Interviewer: The target is GMP synthase (glutamine-hydrolyzing) from Pseudomonadota.

Target sequence: MAVKQRVVILQMGHPPATVQQRVGEQAKWFLEALDGADCHVDVVQPFLGEALPSPAQFDVAIISGSWSMVTDREGWSEAVAAWIPGVIASGRRLLGICYGHQLIAHALGGVVAYNPRGREVGLAPITFTDTAHADHFFADAPPAFLANVSHEQTVLTPPAQAKILAFSEQDPHQILRYAPNALSFQFHPEFTPQIMRACIARRTETYIAEGMNVSAMLDQLAPTPYAVNLLLRFVKGL

Starting minibinder: MRRRSRRSRRLYRQYRALLRLLREYEREERRYARSGSNPKVRRQYRRQAAALRRFLRSLERRMRRAS

Modelled complex:
């Protein structure tokens, strides 16, 4: 019988009210994505002053997306950044998503900044690098997959030890490997088309003003089961 | 020129990767169609294939502009 994994989700803030009213918040999105994993899930909200768990309390930690910016260096965010190296050294599995991807890179000496190519929003193709096939987790990966993206900042310079495993046209650092137990994704494996629609709807006028074709972006949306499966595999230790 | 060569190689690599993925999803859709046992899974492959076709058309336009 497989050992049931203890997962802690660090929820890094609240979504804007209009998104929250339609689809809830990050913890719910991860809980629903992980329903097929048969794991124990705890949620910690560092932005509310909740204590960060010791590595002995979990098998896997997931750092969520946020509508905050890593470069604002909020005190609760910097506390999580300070906690990251100890988690990696402990051998417990660590996964950063979007904001969490950027925060892990920042914690390990990388540079996070607004993407000089502009924001990335909607469904996007993610292409694996040659380096990815040498990584055991991605050894049998297809050349590419579709995933939801929603971000203004990027890991501009990865930490020196990081390996770049995937890219999109807009972001060269979609998957970073920091250690055998530590990965991060700029894309959102936990987003559904409904979550992505709510995020786009909130900023529709802004995106139109920036020259984006919002109706085409909405029509493009499709299920992203490969991305969800990456999340499930990481949690299961597969 | 050197930058164009690197960009052209990246665009071509993305195109080949997405085309291989499309072919895989088309094969999976046909497999589930023959079995008849998993209509939800079949519909997911169909929708993803449609999205890939749209991305491939967009990428083809950019490759023509870059050539």
């Amino acid at each position: 019988m497989a050992v049931k994994q203890r997962v802690v989700i660090l929820q890094m803030g609240h979504p804007p009210a209009t998104v929250q009213q339609r689809v809830g918040e990050q913890a719910k999105w991860f809980l629903e994505a992980l329903d097929g994993a048969d794991c124990h899930v705890d949620v910690v909200q560092p932005f509310l002053g909740e204590a960060l768990p010791s590595p002995a309390q979990f098998d896997v930690a997931i750092i969520s997306g946020s509508w905050s910016m890593v470069t604002d260096r909020e005190g609760w965010s910097e506390a999580v950044a300070a906690w990251i190296p100890g988690v990696i050294a402990s051998g417990r599995r660590l996964l950063g998503i979007c904001y969490g991807h950027q925060l892990i890179a920042h914690a390990l000496g990388g540079v996070v900044a607004y993407n000089p190519r502009g924001r990335e929003v909607g469904l996007a193709p993610i292409t694996f690098t040659d380096t990815a096939h040498a990584d055991h987790f991605f050894a049998d990966a297809p050349p590419a997959f579709l995933a939801n993206v929603s971000h203004e900042q990027t890991v501009l310079t990865p930490p020196a030890q990081a390996k770049i495993l995937a890219f999109s046209e807009q972001d060269p650092h979609q998957i970073l490997r920091y250690a055998p137990n530590a990965l991060s994704f700029q894309f959102h494996p936990e987003f559904t088309p409904q979550i992505m629609r709510a995020c786009i709807a909130r900023r529709t006028e802004t995106y139109i003003a920036e020259g984006m074709n919002v109706s085409a972006m909405l029509d493009q949306l499709a299920p992203t089961p490969y991305a969800v499966n990456l999340l499930l595999r990481f949690v299961k230790g597969l | 020129m050197r930058r164009r060569s690197r960009r052209s190689r990246r665009l071509y690599r993305q195109y080949r990767a997405l085309l291989r993925l499309l072919r895989e999803y088309e094969r999976e859709e046909r497999r589930y169609a023959r079995s008849g046992s998993n209509p939800k899974v079949r519909r997911q492959y169909r929708r993803q294939a449609a999205a890939l076709r749209r991305f491939l058309r967009s990428l083809e336009r950019r490759m023509r502009r870059a050539s």

All structures and binding outcomes here are predicted by computation rather than measured.

What does the binder mutation R13N do?

Designer: It ranks far worse than the starting design, our template. R13, in helix 1, has no steady target contact, yet with asparagine the binder cannot be placed reliably. The contacts don't explain this, though asparagine's low helix propensity may matter.

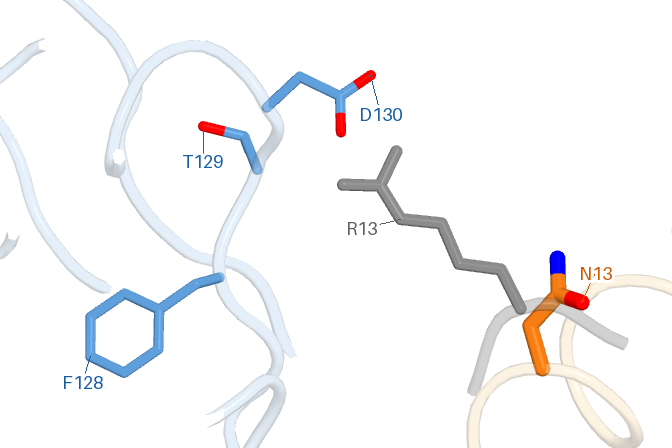
R13N near target F128, T129 and D130, with the old side chain gray, the new one orange and target residues blue. Each close-up shows one of several predicted models, with close polar atoms joined by dashes; the discussion ignores those that don't recur across predictions.

Interviewer: And Q14V/L21Y/R62H?

Designer: That candidate is a much poorer predicted binder. In the template, Q14 rests on target F167, L21 lies against target A144 and F145, and R62 forms a salt bridge with target E169. No convincing complex emerges after the changes, and their effects can't be separated.

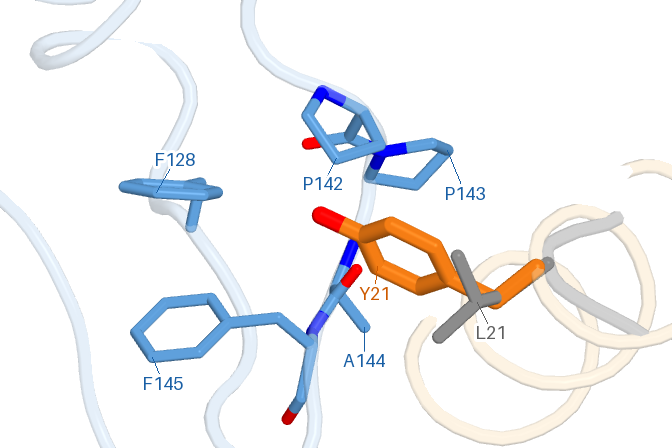
L21Y overlaid on the template's pose, near target P143, A144 and F145.

Interviewer: How does R47E fare?

Designer: It ranks far worse, with an uncertain placement. R47, in helix 2, leans on target P223. Glutamate is shorter and reverses the charge, and either difference could be responsible.

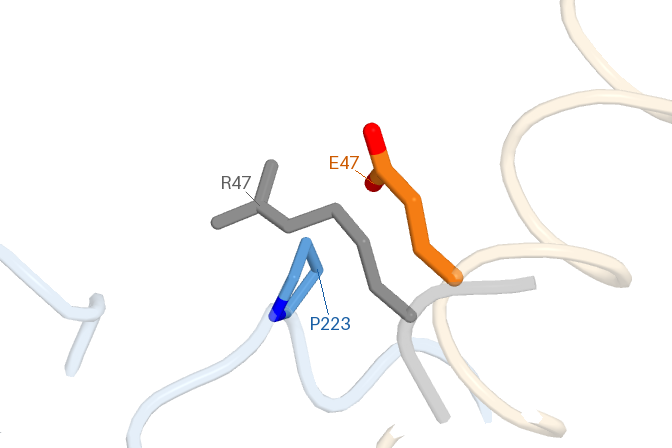
R47E beside target P223.

Interviewer: What about A17I/R47W/R62H?

Designer: This is a far poorer predicted binder, with no settled orientation. A17 touches target P143 and R47 touches target P223, so bulkier replacements might crowd those loops. Histidine, being mostly neutral, could also forfeit the salt bridge to target E169.

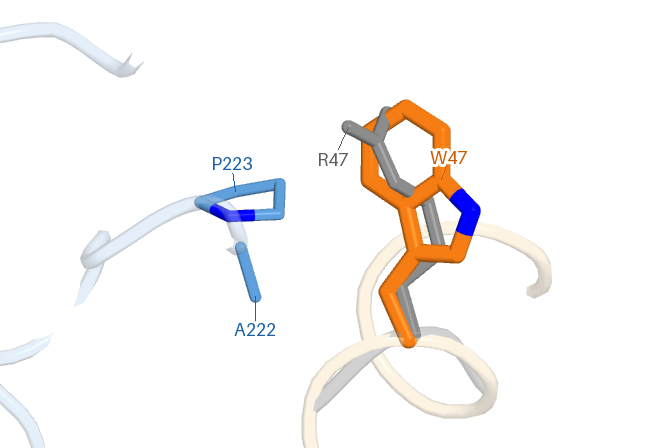
R47W overlaid on the template's pose, beside target A222 and P223.

Interviewer: What happens with Q44R?

Designer: The candidate ranks much worse and has no dependable fit. Q44 sits in helix 2 against target P223, where a longer, charged side chain may be hard to accommodate.

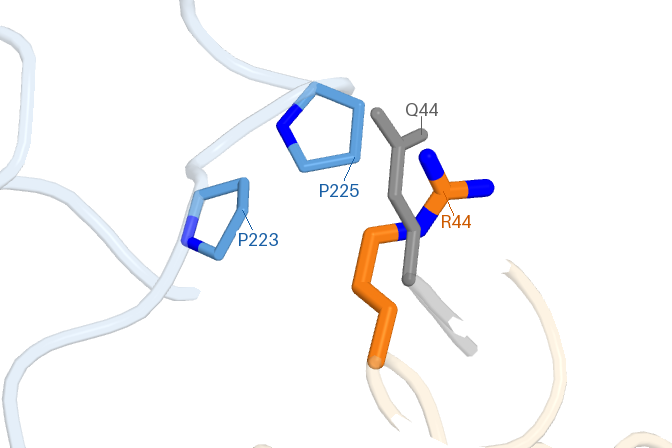
Q44R near target P223 and P225.

Interviewer: And R10Y, in helix 1?

Designer: It ranks far worse. R10 lies near the like charge of target R117, but also rests on target F167. Tyrosine removes the binder's charge there, yet leaves the complex uncertain, suggesting that arginine offers more than the repulsion costs.

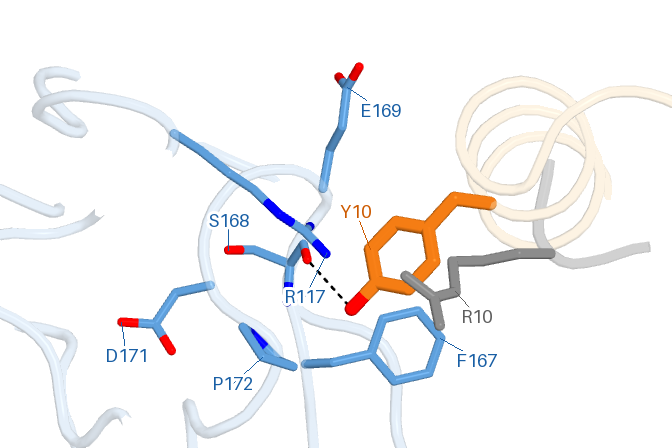
R10Y among target R117, F167 and E169.

Interviewer: What does A50K do?

Designer: It gives a far better predicted binder, which becomes the template. Neither alanine nor lysine at this helix 2 position touches the target steadily, so direct contacts don't explain the gain. Longer-range attraction to target D219 is one possibility.

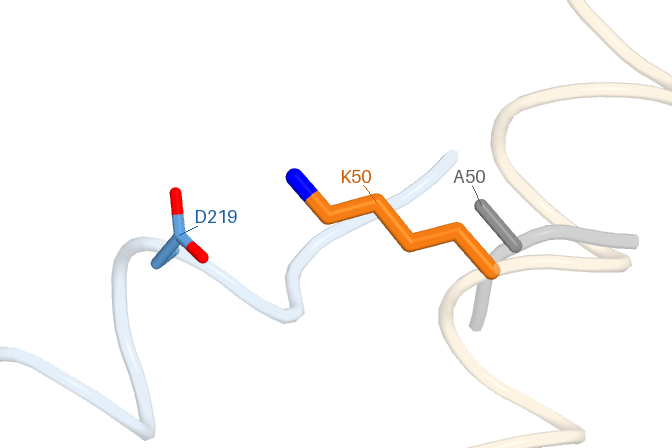
A50K with target D219.

Interviewer: How about A51S/F55L/R62N?

Designer: It ranks far worse than the new template, and its position on the target is unclear. A51 makes a backbone hydrogen bond to target Q220, F55 covers target L123, P125, L146 and Q220, and R62 pairs with target E169. Reduced hydrophobic coverage and the lost charge are both plausible causes.

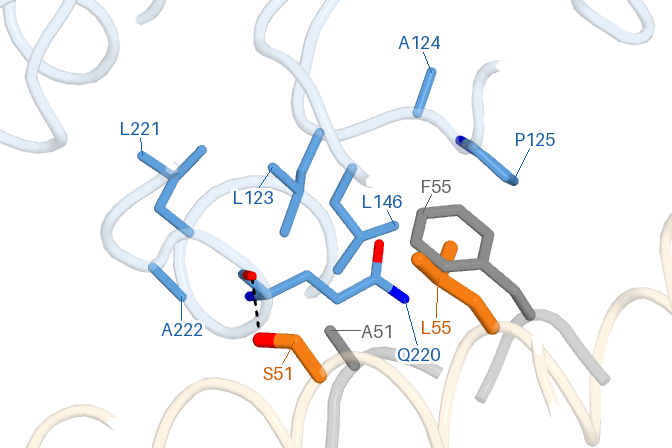
F55L and A51S near target L123, P125, L146 and Q220.

Interviewer: And Q44M/F55L/R62Q?

Designer: Again a much poorer predicted binder, without a reliable placement. It alters the residue against target P223, shrinks F55 and removes the charge facing target E169. Both F55L candidates also neutralize position 62, so leucine alone can't be blamed.

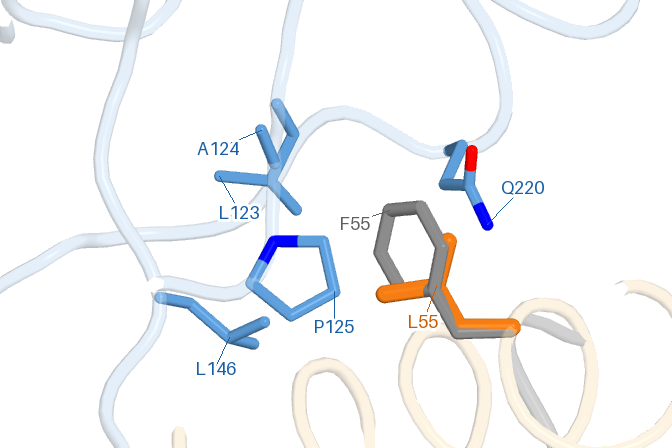
F55L overlaid on the template's pose, near target L123, P125 and L146.

Interviewer: What about F55N by itself?

Designer: That ranks far worse, and no clear complex forms. A small polar amide probably cannot replace the phenyl ring on the hydrophobic patch of target L123, P125 and L146.

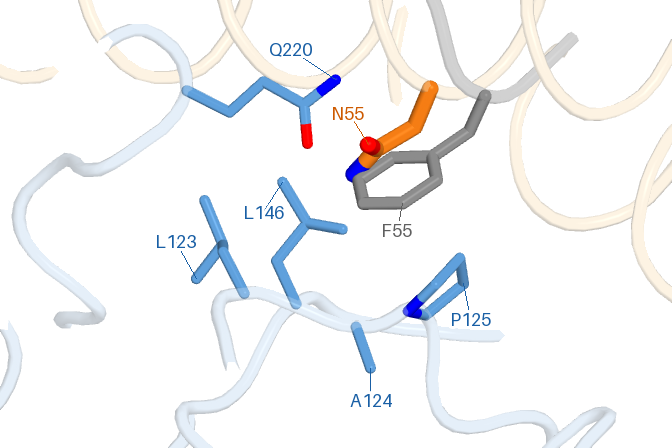
F55N facing target L123, P125, L146 and Q220.

Interviewer: How does Q14A compare?

Designer: It is a far poorer predicted binder. In this template, Q14 reaches target F167 and E169. With alanine the fit becomes doubtful, perhaps because a methyl group cannot span that gap.

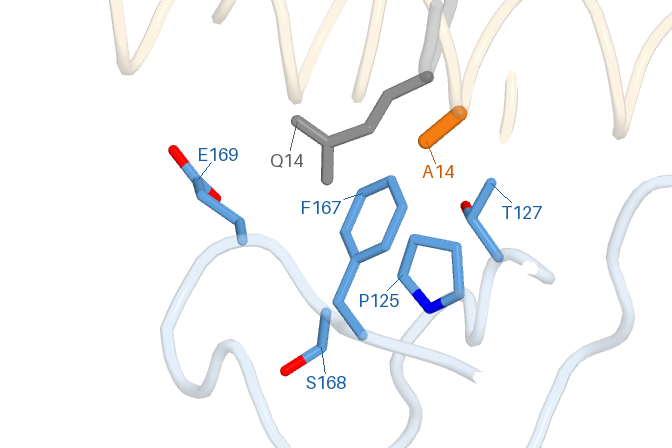
Q14A near target F167 and E169.

Interviewer: And R62K?

Designer: It ranks better and is carried forward. Lysine keeps the salt bridge from helix 2 to target E169 and also nestles against that residue. The positive charge seems to fit more snugly in this form.

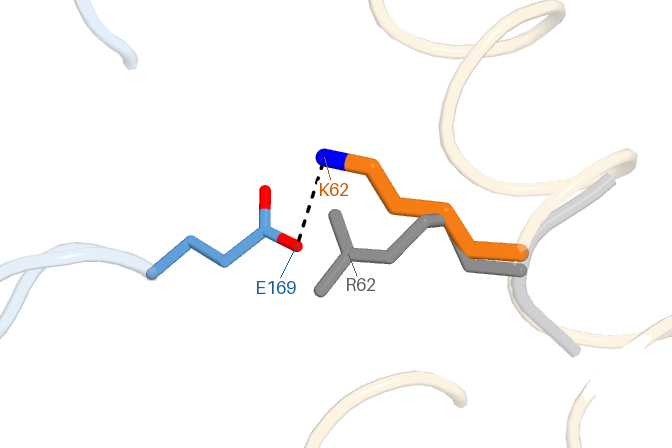
R62K beside target E169.

Interviewer: What comes of L18W?

Designer: A much poorer predicted binder, with no trustworthy placement. L18, in helix 1, meets target P125 on a strand, and tryptophan is probably too large for the space.

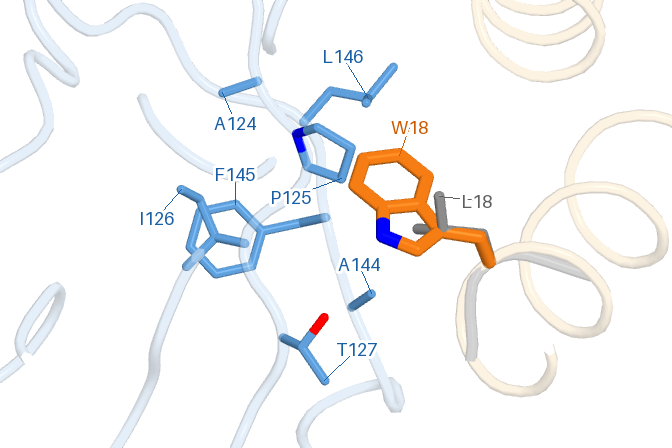
L18W overlaid on the template's pose, near target P125, T127 and A144.

Interviewer: How about R13Y/Q14M/R47L?

Designer: This candidate ranks better and becomes the template. R13 by now forms a salt bridge with target D130. Tyrosine trades that for hydrogen bonds to target D130 and the backbone of target F128, while lying against target T127 and F167. M14 keeps glutamine's contacts with target F167 and E169, using a more hydrophobic side chain.

L47 still touches target P223. It gives up arginine's contact with target A222 and hydrogen bond to the backbone of target L221, but also removes a positive charge close to target R197. Any of these mutations could contribute, since none is tested alone.

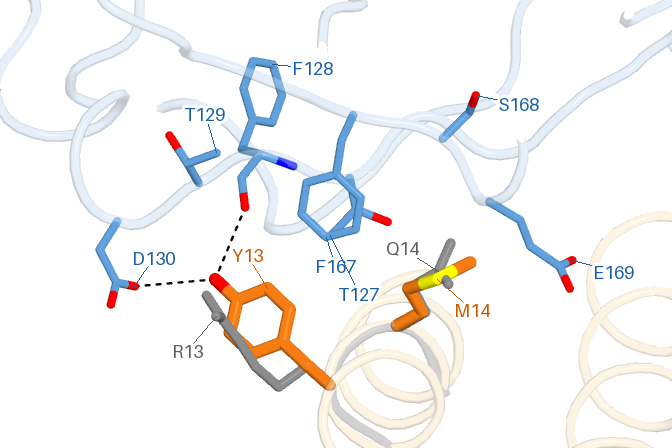
R13Y and Q14M near target T127, F128, D130, F167 and E169.

Interviewer: What does L52M do?

Designer: It ranks worse. Both side chains reach from helix 2 to target L146, so the contacts leave the difference unexplained. Branched leucine may fit more firmly than flexible methionine.

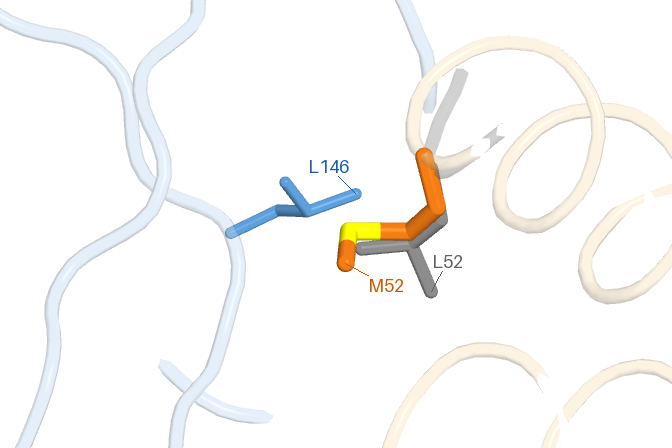
L52M beside target L146.

Interviewer: And R3A/L18F/L52M?

Designer: That is a far poorer predicted binder, with an unresolved placement. R3 lies in a loop without steady target contact, while L18 and L52 meet target P125 and L146, respectively. L52M alone costs less, so crowding by F18 or the loss of R3 probably adds to the damage.

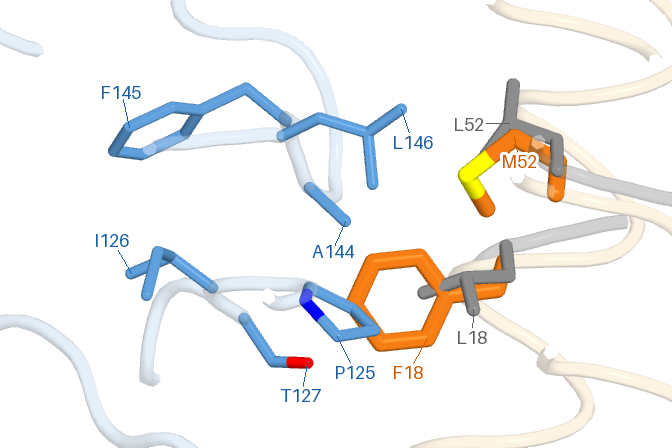
L18F and L52M near target P125, A144 and L146.

Interviewer: How does Y13W/Q48F/F55Y fare?

Designer: It ranks much worse and yields no dependable complex. Tryptophan may not reproduce Y13's hydrogen bonds to target F128 and D130. Phenylalanine adds bulk where Q48 meets target L146 and P225, and Y55 brings a hydroxyl to a largely hydrophobic patch. Their individual costs are unknown.

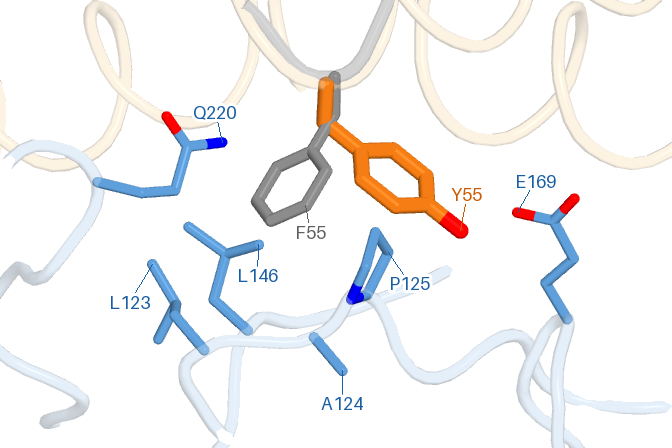
F55Y overlaid on the template's pose, near target L123, P125, L146 and Q220.

Interviewer: What about R10H/Y13W/M14Y?

Designer: It ranks far worse. H10 loses arginine's contact with target F167 and hydrogen bond to the backbone of target E169, and W13 keeps none of tyrosine's contacts. Y14 leaves target F167, touching target P125, T127 and E169 and hydrogen bonding to that proline's backbone. Binder A17 also parts from target P143, suggesting that helix 1 shifts.

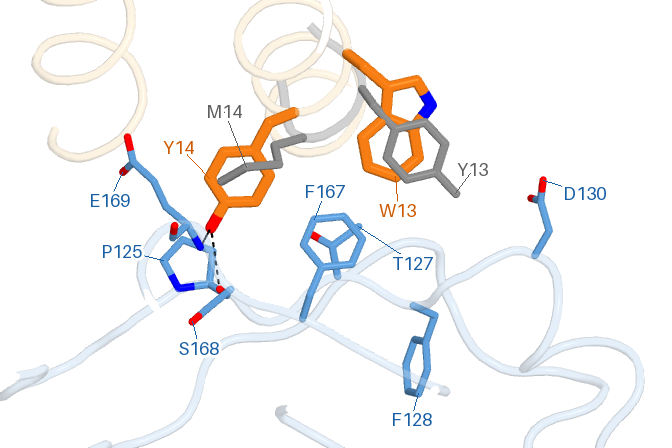
M14Y and Y13W near target P125, T127, D130, F167 and E169.

Interviewer: Which design is best overall?

Designer: The one carrying R13Y/Q14M/R47L/A50K/R62K. It is a far better predicted binder than the starting design, and its interface is modelled with confidence.

Final sequence: MRRRSRRSRRLYYMYRALLRLLREYEREERRYARSGSNPKVRRQYRLQAKALRRFLRSLERKMRRAS

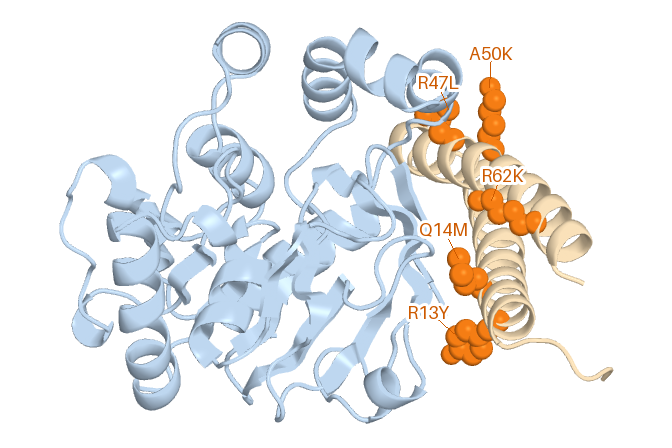
The final complex, with the target pale blue, the binder pale orange and side chains that differ from the start as orange spheres.

Interviewer: What does this target want from a binder?

Designer: The predictions favor a closely fitted hydrophobic center, with binder F55, L18, L52 and L21 covering the target strands around L123, P125, A144, F145 and L146. Beside it, they favor tyrosine at binder position 13, which combines packing with hydrogen bonds, together with methionine at 14 against target F167 and leucine at 47 against target P223. That trio is supported only as a set.

At the edges, they favor binder K62 opposite target E169, along with keeping binder R10 and Q44. Lysine at binder position 50 is strongly favored despite having no steady contact.

The single mutations argue against a small polar residue at binder position 55, tryptophan at 18, methionine at 52, alanine at 14, asparagine at 13 and glutamate at 47. Removing the charge at 62 or placing tryptophan at 13 also looks unfavorable, though that evidence comes only from combined mutations.